# Mutations in a helical minibinder against a DUF4252 protein

The binder covered a largely hydrophobic surface of a DUF4252 domain-containing protein from Flavobacteriia, laying two helices across a β-sheet and the helices flanking it.

Target sequence: MKKLIVFASVLAMMSCKEEPSLQKYFVKSGEKKEFLSVDVSSSILNINETKLSESEKKALKSFEKVNILAFKKDDKNNAQYTQEVKEVKEILKDTTFQPLIKLNGVGHNASIMLVGDEKEIDELVLFGNQKDLGFTVIRVLGNDMKPEDAMEFFSILQKSNLDMEQLKPILNFVNKK

Starting binder, 63 residues: MSIKEKFDEAAEKLMESVDELLSAFRNGEGSDEEVVEVIKKILSYRVAAVALALLLREEERNQ

Computed backbone of the complex, before any changes:
């Protein structure tokens, strides 16, 4: 009984004080060879702003950057994959991350969490996981993004070509052995 | 298409695109252009799915 009470108290303090943040997880994981970590700015859209409506310009300004983290699963790292997925899931259980979308299929799932509130979105986090392939965590960081800005951002994405130079680390990661 | 149907379509395409990206990473497959298109799909369908999910939540609250 006494040991159980002390153990529960320690866990509660760790949960309340300094949880590992998603940002810290991105930095730490990017140092490991099994991970790709890429930061992409809004200039990735490679679009002529003079052709945008005023609502599209506002949506573009609300898009600050994208952080992409991916774990490359192979036949040798299944234990690491399992531990990393568990760590990500524990981070995303924090009440800061508000579940918005959960998609499930056979052996794969994706979820989207919202940071902020539905009227002003600070961050959108995608967690995509396929047990045979690996997982990805993709953060879209906003600057006071409203839901209507998100719809206009979708329109801008459909019109644009992405800057391949900013994506070069991803392209090189695909070609690595 | 209804908002729900648009959401279901965006969500399905998002899941397919995530699987495509993860497959490219694991198998080392895909031209540069193909990988760039997959990333564009993920960003696009993600944003669309979020906006549609919020609209669906608003409809449910007004019922």
């Amino acid at each position: 009984m006494k040991k159980l009470i002390v153990f529960a108290s320690v866990l509660a303090m760790m949960s309340c004080k300094e949880e590992p943040s998603l940002q810290k997880y991105f930095v730490k994981s990017g140092e490991k060879k099994e991970f790709l970590s890429v930061d992409v700015s809004s200039s990735i859209l490679n679009i002529n702003e003079t052709k945008l409506s005023e609502s599209e310009k506002k949506a573009l300004k609300s898009f600050e950057k994208v952080n992409i983290l991916a774990f490359k699963k192979d036949d040798k790292n299944n234990a690491q994959y399992t531990q990393e997925v568990k760590e990500v899931k524990e981070i995303l259980k924090d009440t800061t991350f508000q579940p918005l979308i959960k998609l499930n299929g056979v052996g794969h799932n994706a979820s989207i969490m919202l940071v902020g509130d539905e009227k002003e979105i600070d961050e959108l986090v995608l967690f995509g996981n396929q047990k045979d392939l690996g997982f990805t965590v993709i953060r879209v960081l906003g600057n006071d993004m409203k839901p209507e800005d998100a719809m206009e951002f979708f329109s801008i994405l459909q019109k644009s070509n992405l800057d391949m130079e900013q994506l070069k680390p991803i392209l090189n990661f695909v070609n690595k052995k | 298409m209804s908002i729900k149907e648009k959401f279901d379509e965006a969500a399905e395409k998002l899941m397919e695109s995530v699987d495509e990206l993860l497959s490219a990473f694991r198998n080392g497959e895909g031209s540069d252009e193909e990988v760039v298109e997959v990333i564009k799909k993920i960003l696009s369908y993600r944003v669309a799915a979020v906006a549609l999910a919020l609209l669906l939540r608003e409809e449910e609250r007004n019922q």

All structures and effects were computed, by comparing predicted interfaces, and none was measured. Each round mutated the best design so far, the incumbent, and was judged against it. Mutations always refer to the binder.

## Round 1: V18A and R46K

V18A with R46K was predicted to be strongly deleterious. In helix 1, alanine no longer reached target G128. In helix 2, lysine kept arginine's hydrogen bonds to the backbone of target L124 and I138 but stopped packing against I138. Both side chains shrank, so either may have loosened the fit against the sheet.

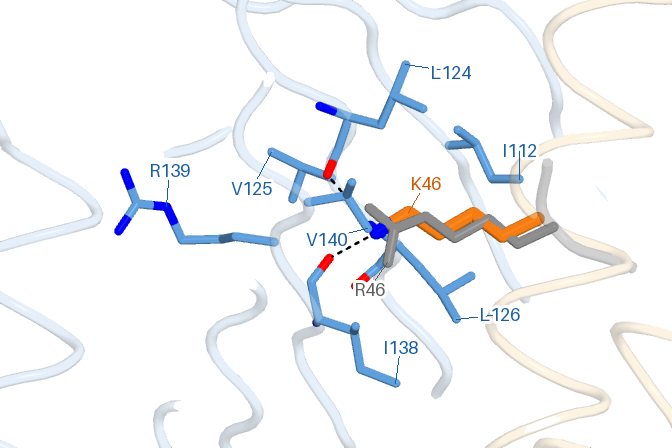
R46K beside target L124, L126, I138 and V140, with the old side chain gray, the new one orange and target residues blue. These views use one predicted model apiece and draw its polar contacts as dashes; the discussion ignores those that don't recur across predictions.

## Round 2: L22F and R57F

Predicted binding was far weaker with L22F and R57F, and the complex could not be modelled reliably. L22, in helix 1, had rested against target L133, G134, F135 and T136. R57, in helix 2, had formed a salt bridge with target E118 and a hydrogen bond to the P99 backbone, neither available to a phenyl ring.

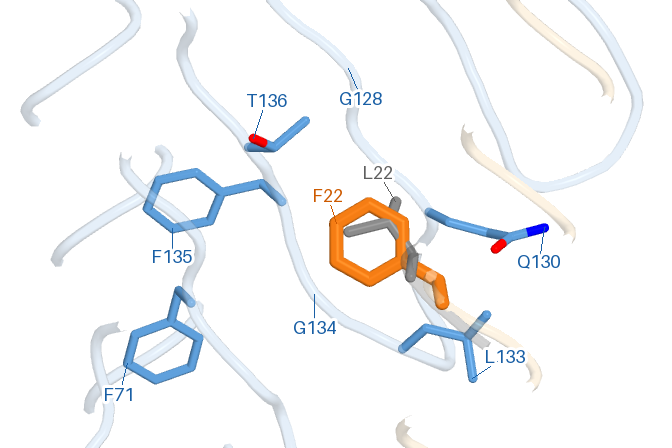
L22F with target L133, G134, F135 and T136.

## Round 3: L14N and L22V

L14N and L22V produced a large predicted loss and left the binder's placement uncertain. Asparagine put a polar amide where L14 had met target L126, while valine shortened the side chain facing target L133 through T136. Either could have cost helix 1 hydrophobic contact.

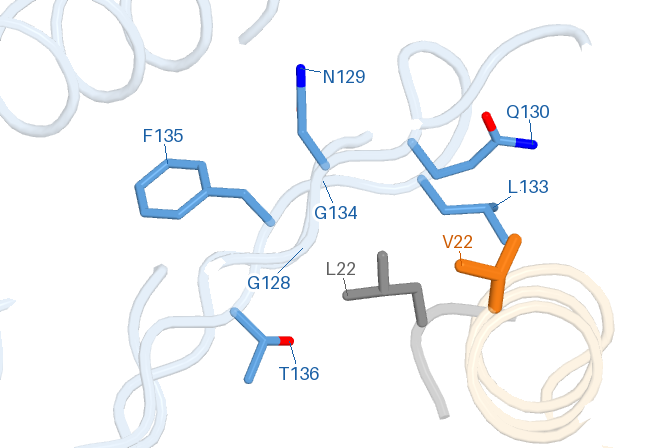
L22V with target G128, L133, G134 and T136.

## Round 4: A49L and L54Q

The helix 2 pair A49L and L54Q greatly underperformed in silico, yielding no trustworthy binding mode. A49 had only grazed target I101, whereas L54 had lain against target L100, E118 and P147. Crowding by leucine and the polarity of glutamine were both possible causes.

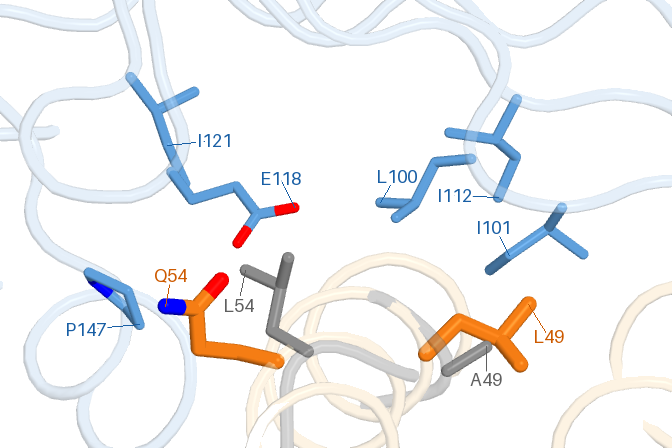
L54Q and A49L, laid onto the incumbent's pose, near target L100, I101, E118 and P147.

## Round 5: V50G

V50G alone was predicted to weaken binding sharply. Valine, in helix 2, had sat among target L100, I112 and L124; glycine merely brushed L100 and I101. New contacts elsewhere did not compensate, probably because glycine left a hydrophobic cavity and favors helices poorly.

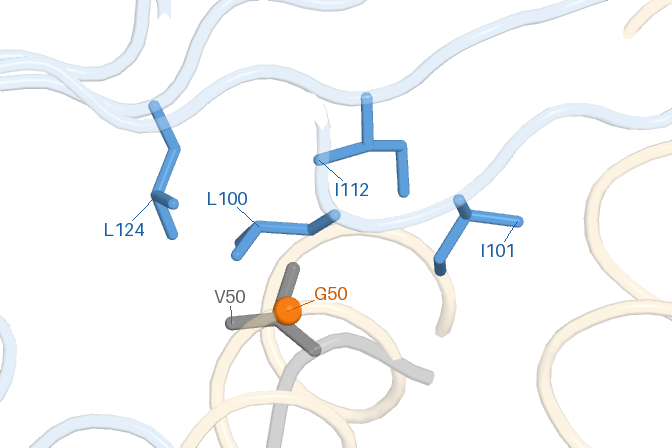
V50G with target L100, I101, I112 and L124.

## Round 6: L43N

L43N was predicted to be highly deleterious. Leucine, in helix 2, had spanned target V66 and L157, but asparagine reached only L157, and binder R46 lost its hydrogen bond to target L124. An amide was presumably costly to bury among these aliphatic side chains.

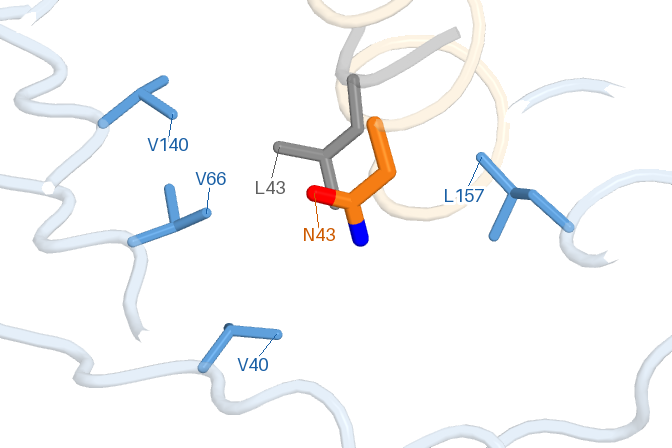
L43N with target V66 and L157.

## Round 7: L22F

On its own, L22F gave a large predicted loss, again without a dependable model of the complex. It was therefore sufficient for the kind of loss seen in round 2. The space beside target G134 and F135 may have been too tight for a rigid ring.

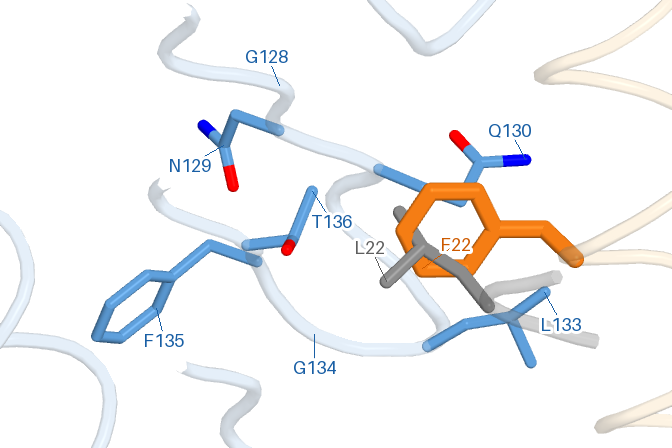
L22F with target G128, L133, G134 and F135.

## Round 8: K40M and R57K

With K40M and R57K, predicted binding was much weaker and the docking was unresolved. K40, in helix 2, had touched target Q158 and L162 and donated a hydrogen bond to the S160 backbone, which methionine's side chain cannot do. Lysine kept the charge at 57 but shortened its reach. Their contributions could not be separated.

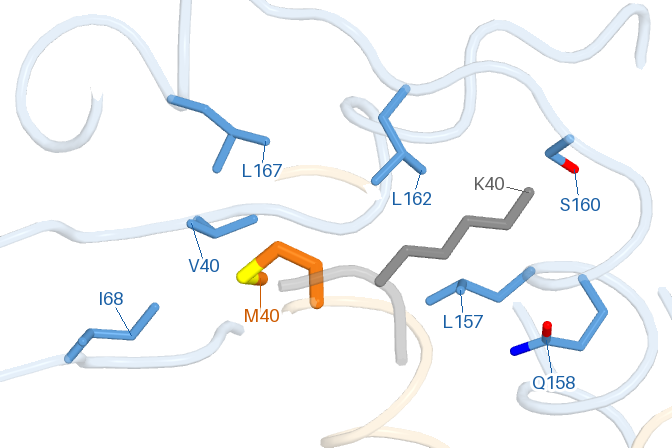
K40M with target Q158, S160 and L162.

## Round 9: F25M and R57K

F25M plus R57K underperformed badly in silico. F25, in helix 1, had contacted target L36, A70, I170, F173 and V174; methionine met A70, K72 and F173. K57 preserved the salt bridge to target E118 but lost P99 and L100. Neither mutation could be singled out as the cause.

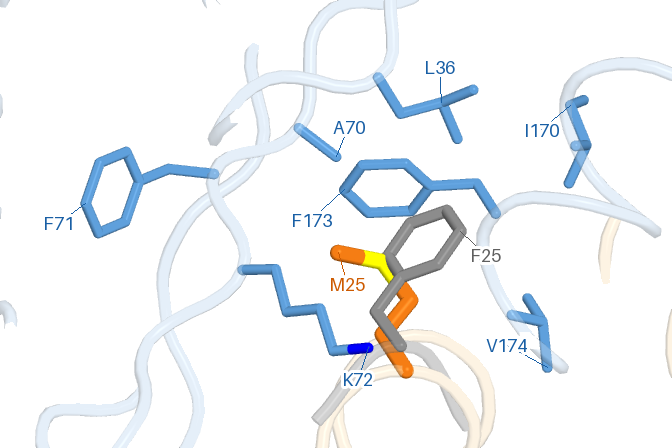
F25M with target L36, A70, K72 and F173.

## Round 10: V18L and S44D

V18L and S44D were predicted to weaken binding severely, and no reliable arrangement emerged. S44, in helix 2, had hydrogen-bonded to target Q158 beside F154 and L157, a hydrophobic setting likely to disfavor aspartate. Leucine also changed the branching of the side chain facing target G128.

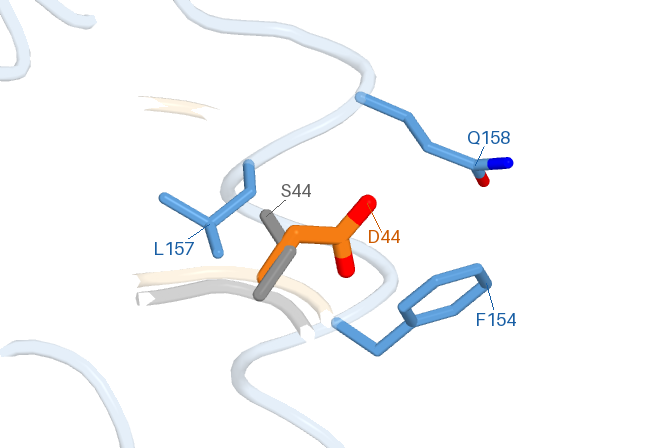
S44D with target F154, L157 and Q158.

## Round 11: F25I and L54F

F25I with L54F was predicted to be beneficial, and both were carried forward. F54 retained leucine's partners and added target I121, while binder D32 gained a hydrogen bond to target N175. I25 touched only target K72 and F173, so phenylalanine's broader contacts there were evidently dispensable. Either mutation could have driven the gain.

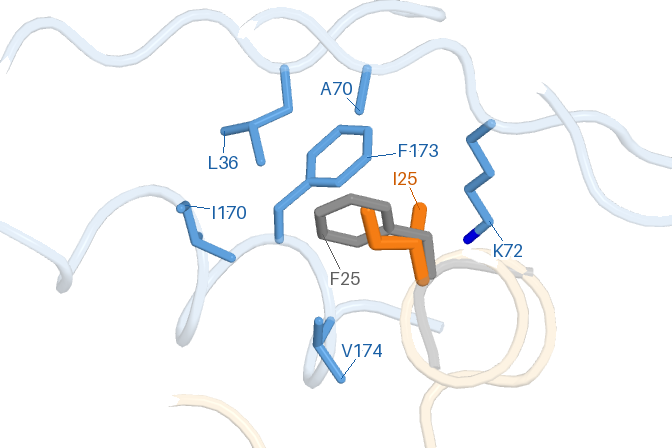
F25I with target L36, A70, K72 and F173.

## Round 12: L22T and S23V

L22T and S23V brought a large predicted loss. T22 hydrogen-bonded to target T136 but gave up L133 and F135, while V23 touched L133 as serine had. The binder shifted, and its M15 left target H108 and N109. The new hydrogen bond apparently did not make up for the lost packing.

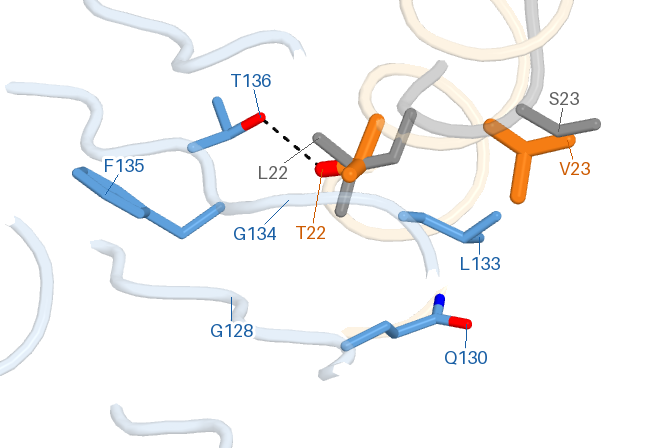
L22T and S23V with target L133, G134, F135 and T136.

## Round 13: L22M and I39L

Though conservative, L22M and I39L were predicted to be strongly deleterious, leaving the binding mode in doubt. I39, in helix 2, had nestled against target L162, L167 and I170. Both mutations preserved hydrophobicity, suggesting that shape mattered at one or both sites.

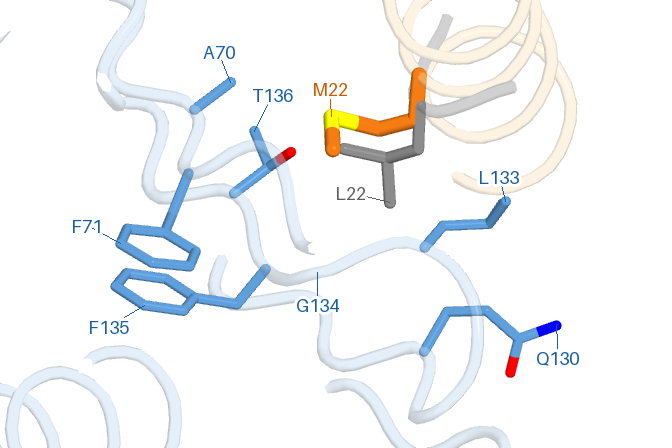
L22M with target L133, G134, F135 and T136.

## Round 14: A11L and R57Y

Predicted binding was weaker with A11L and R57Y. L11, in helix 1, added target I101 to the existing L103 contact. Y57, however, made no persistent contact, forfeiting target P99, L100 and E118, and binder R61 also lost its salt bridge to E118. These losses plausibly outweighed the added packing.

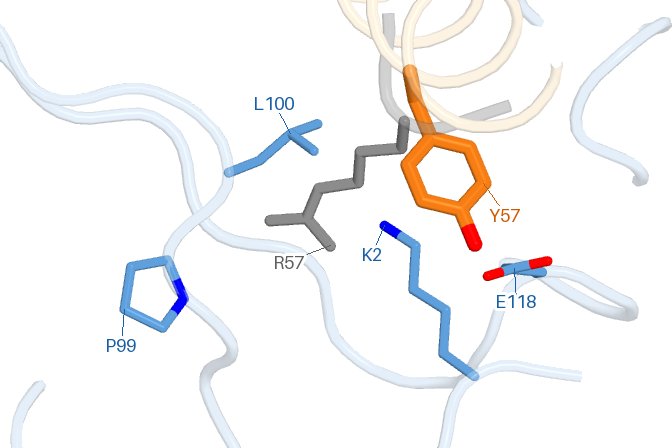
R57Y with target P99, L100 and E118.

## Round 15: V18I and V47M

V18I and V47M outperformed the incumbent in silico and were both kept. I18 reached target L126 as well as G128. M47, in helix 2, retained target A150 and F153 and exchanged F154 for L124. Each longer side chain extended to a leucine of the sheet, and either may have improved the fit.

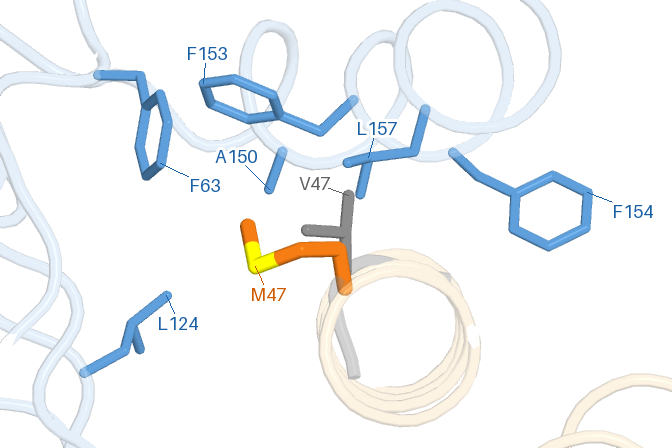
V47M with target L124, A150, F153 and F154.

## Round 16: R46F

R46F was predicted to strengthen binding and joined the incumbent. Phenylalanine gave up the backbone hydrogen bonds to target L124 and I138, kept packing against L126, I138 and V140, and added I112, L124 and V125. This hydrophobic patch probably suited a ring better than a charged group, whose burial is costly even when hydrogen-bonded.

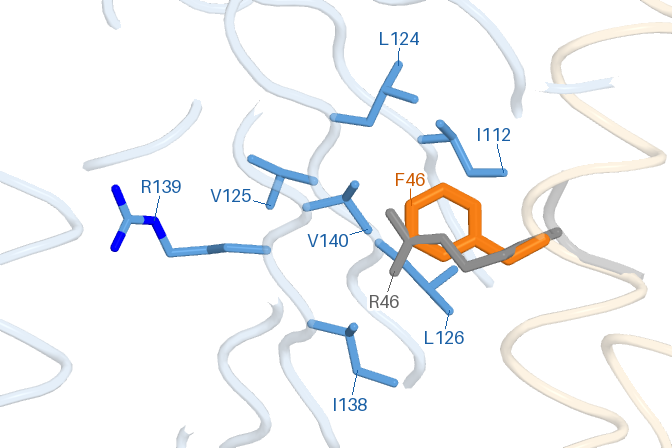
R46F with target I112, L124, V125, L126, I138 and V140.

## Round 17: V35I and F54L

V35I with F54L was predicted to be neutral and was not adopted. I35, in helix 2, met target L171 and V174 just as valine had. L54 lost target I121, while binder R57 regained P99 and L100. The ring at 54 thus seemed inessential here, although the effects may have offset each other.

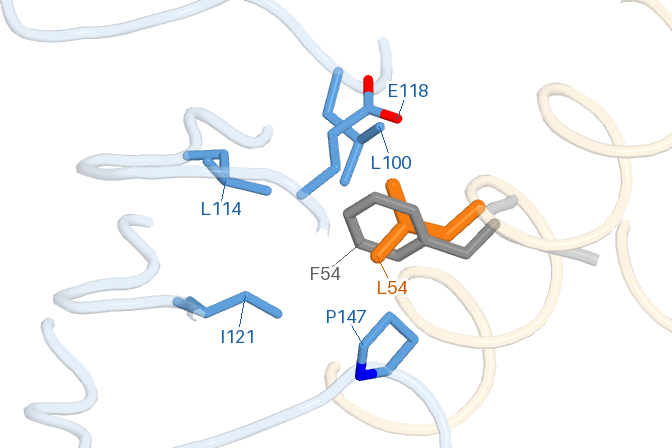
F54L with target L100, E118, I121 and P147.

## Round 18: A49G and R61D

A49G and R61D left predicted binding essentially unchanged, so the incumbent stood. Position 49 only skimmed target I101 with either residue. D61, in helix 2, lost the salt bridge to target E118, suggesting that this peripheral ion pair contributed little.

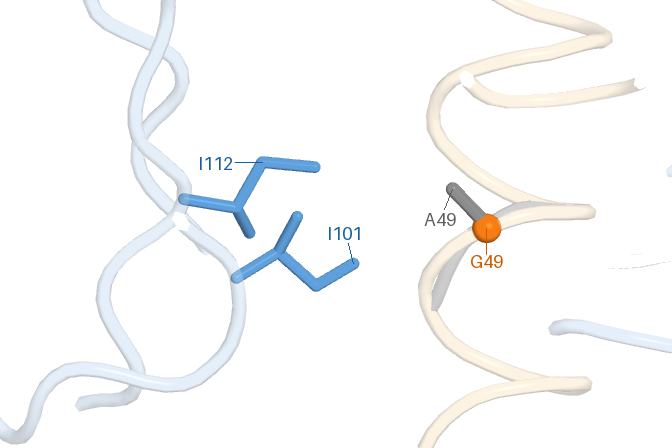
A49G with target I101 and I112.

## The resulting design

The best design came from round 16 and carried V18I, F25I, R46F, V47M and L54F. Its interface was modelled confidently, and its predicted binding was far stronger than that of the starting binder.

Final sequence: MSIKEKFDEAAEKLMESIDELLSAIRNGEGSDEEVVEVIKKILSYFMAAVALAFLLREEERNQ

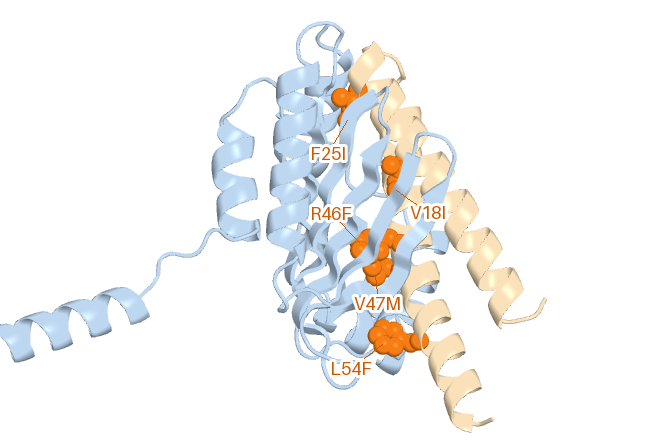
The final complex, with the target pale blue, the binder pale orange and the mutated side chains as orange spheres.

## What the predictions favored

The predictions favored close hydrophobic packing against the target's sheet. Single mutations gave the firmest evidence: phenylalanine over arginine at binder position 46, facing target L124, L126 and I138; valine over glycine at 50; leucine over asparagine at 43; and leucine over phenylalanine at 22, beside target G134. Every variant that replaced L22 fared much worse.

Paired mutations supported, less directly, isoleucine at binder positions 18 and 25, methionine at 47 between the target's sheet and F153, and leucine or phenylalanine at 54. They also argued for retaining binder L14, I39, K40, S44 and R57, although R57 made no steady contact in the final model. Binder positions 35, 49 and 61 appeared more tolerant.

The changes to avoid, on these predictions, were cavities or polar groups in the hydrophobic center and reshaping of the side chain at binder position 22.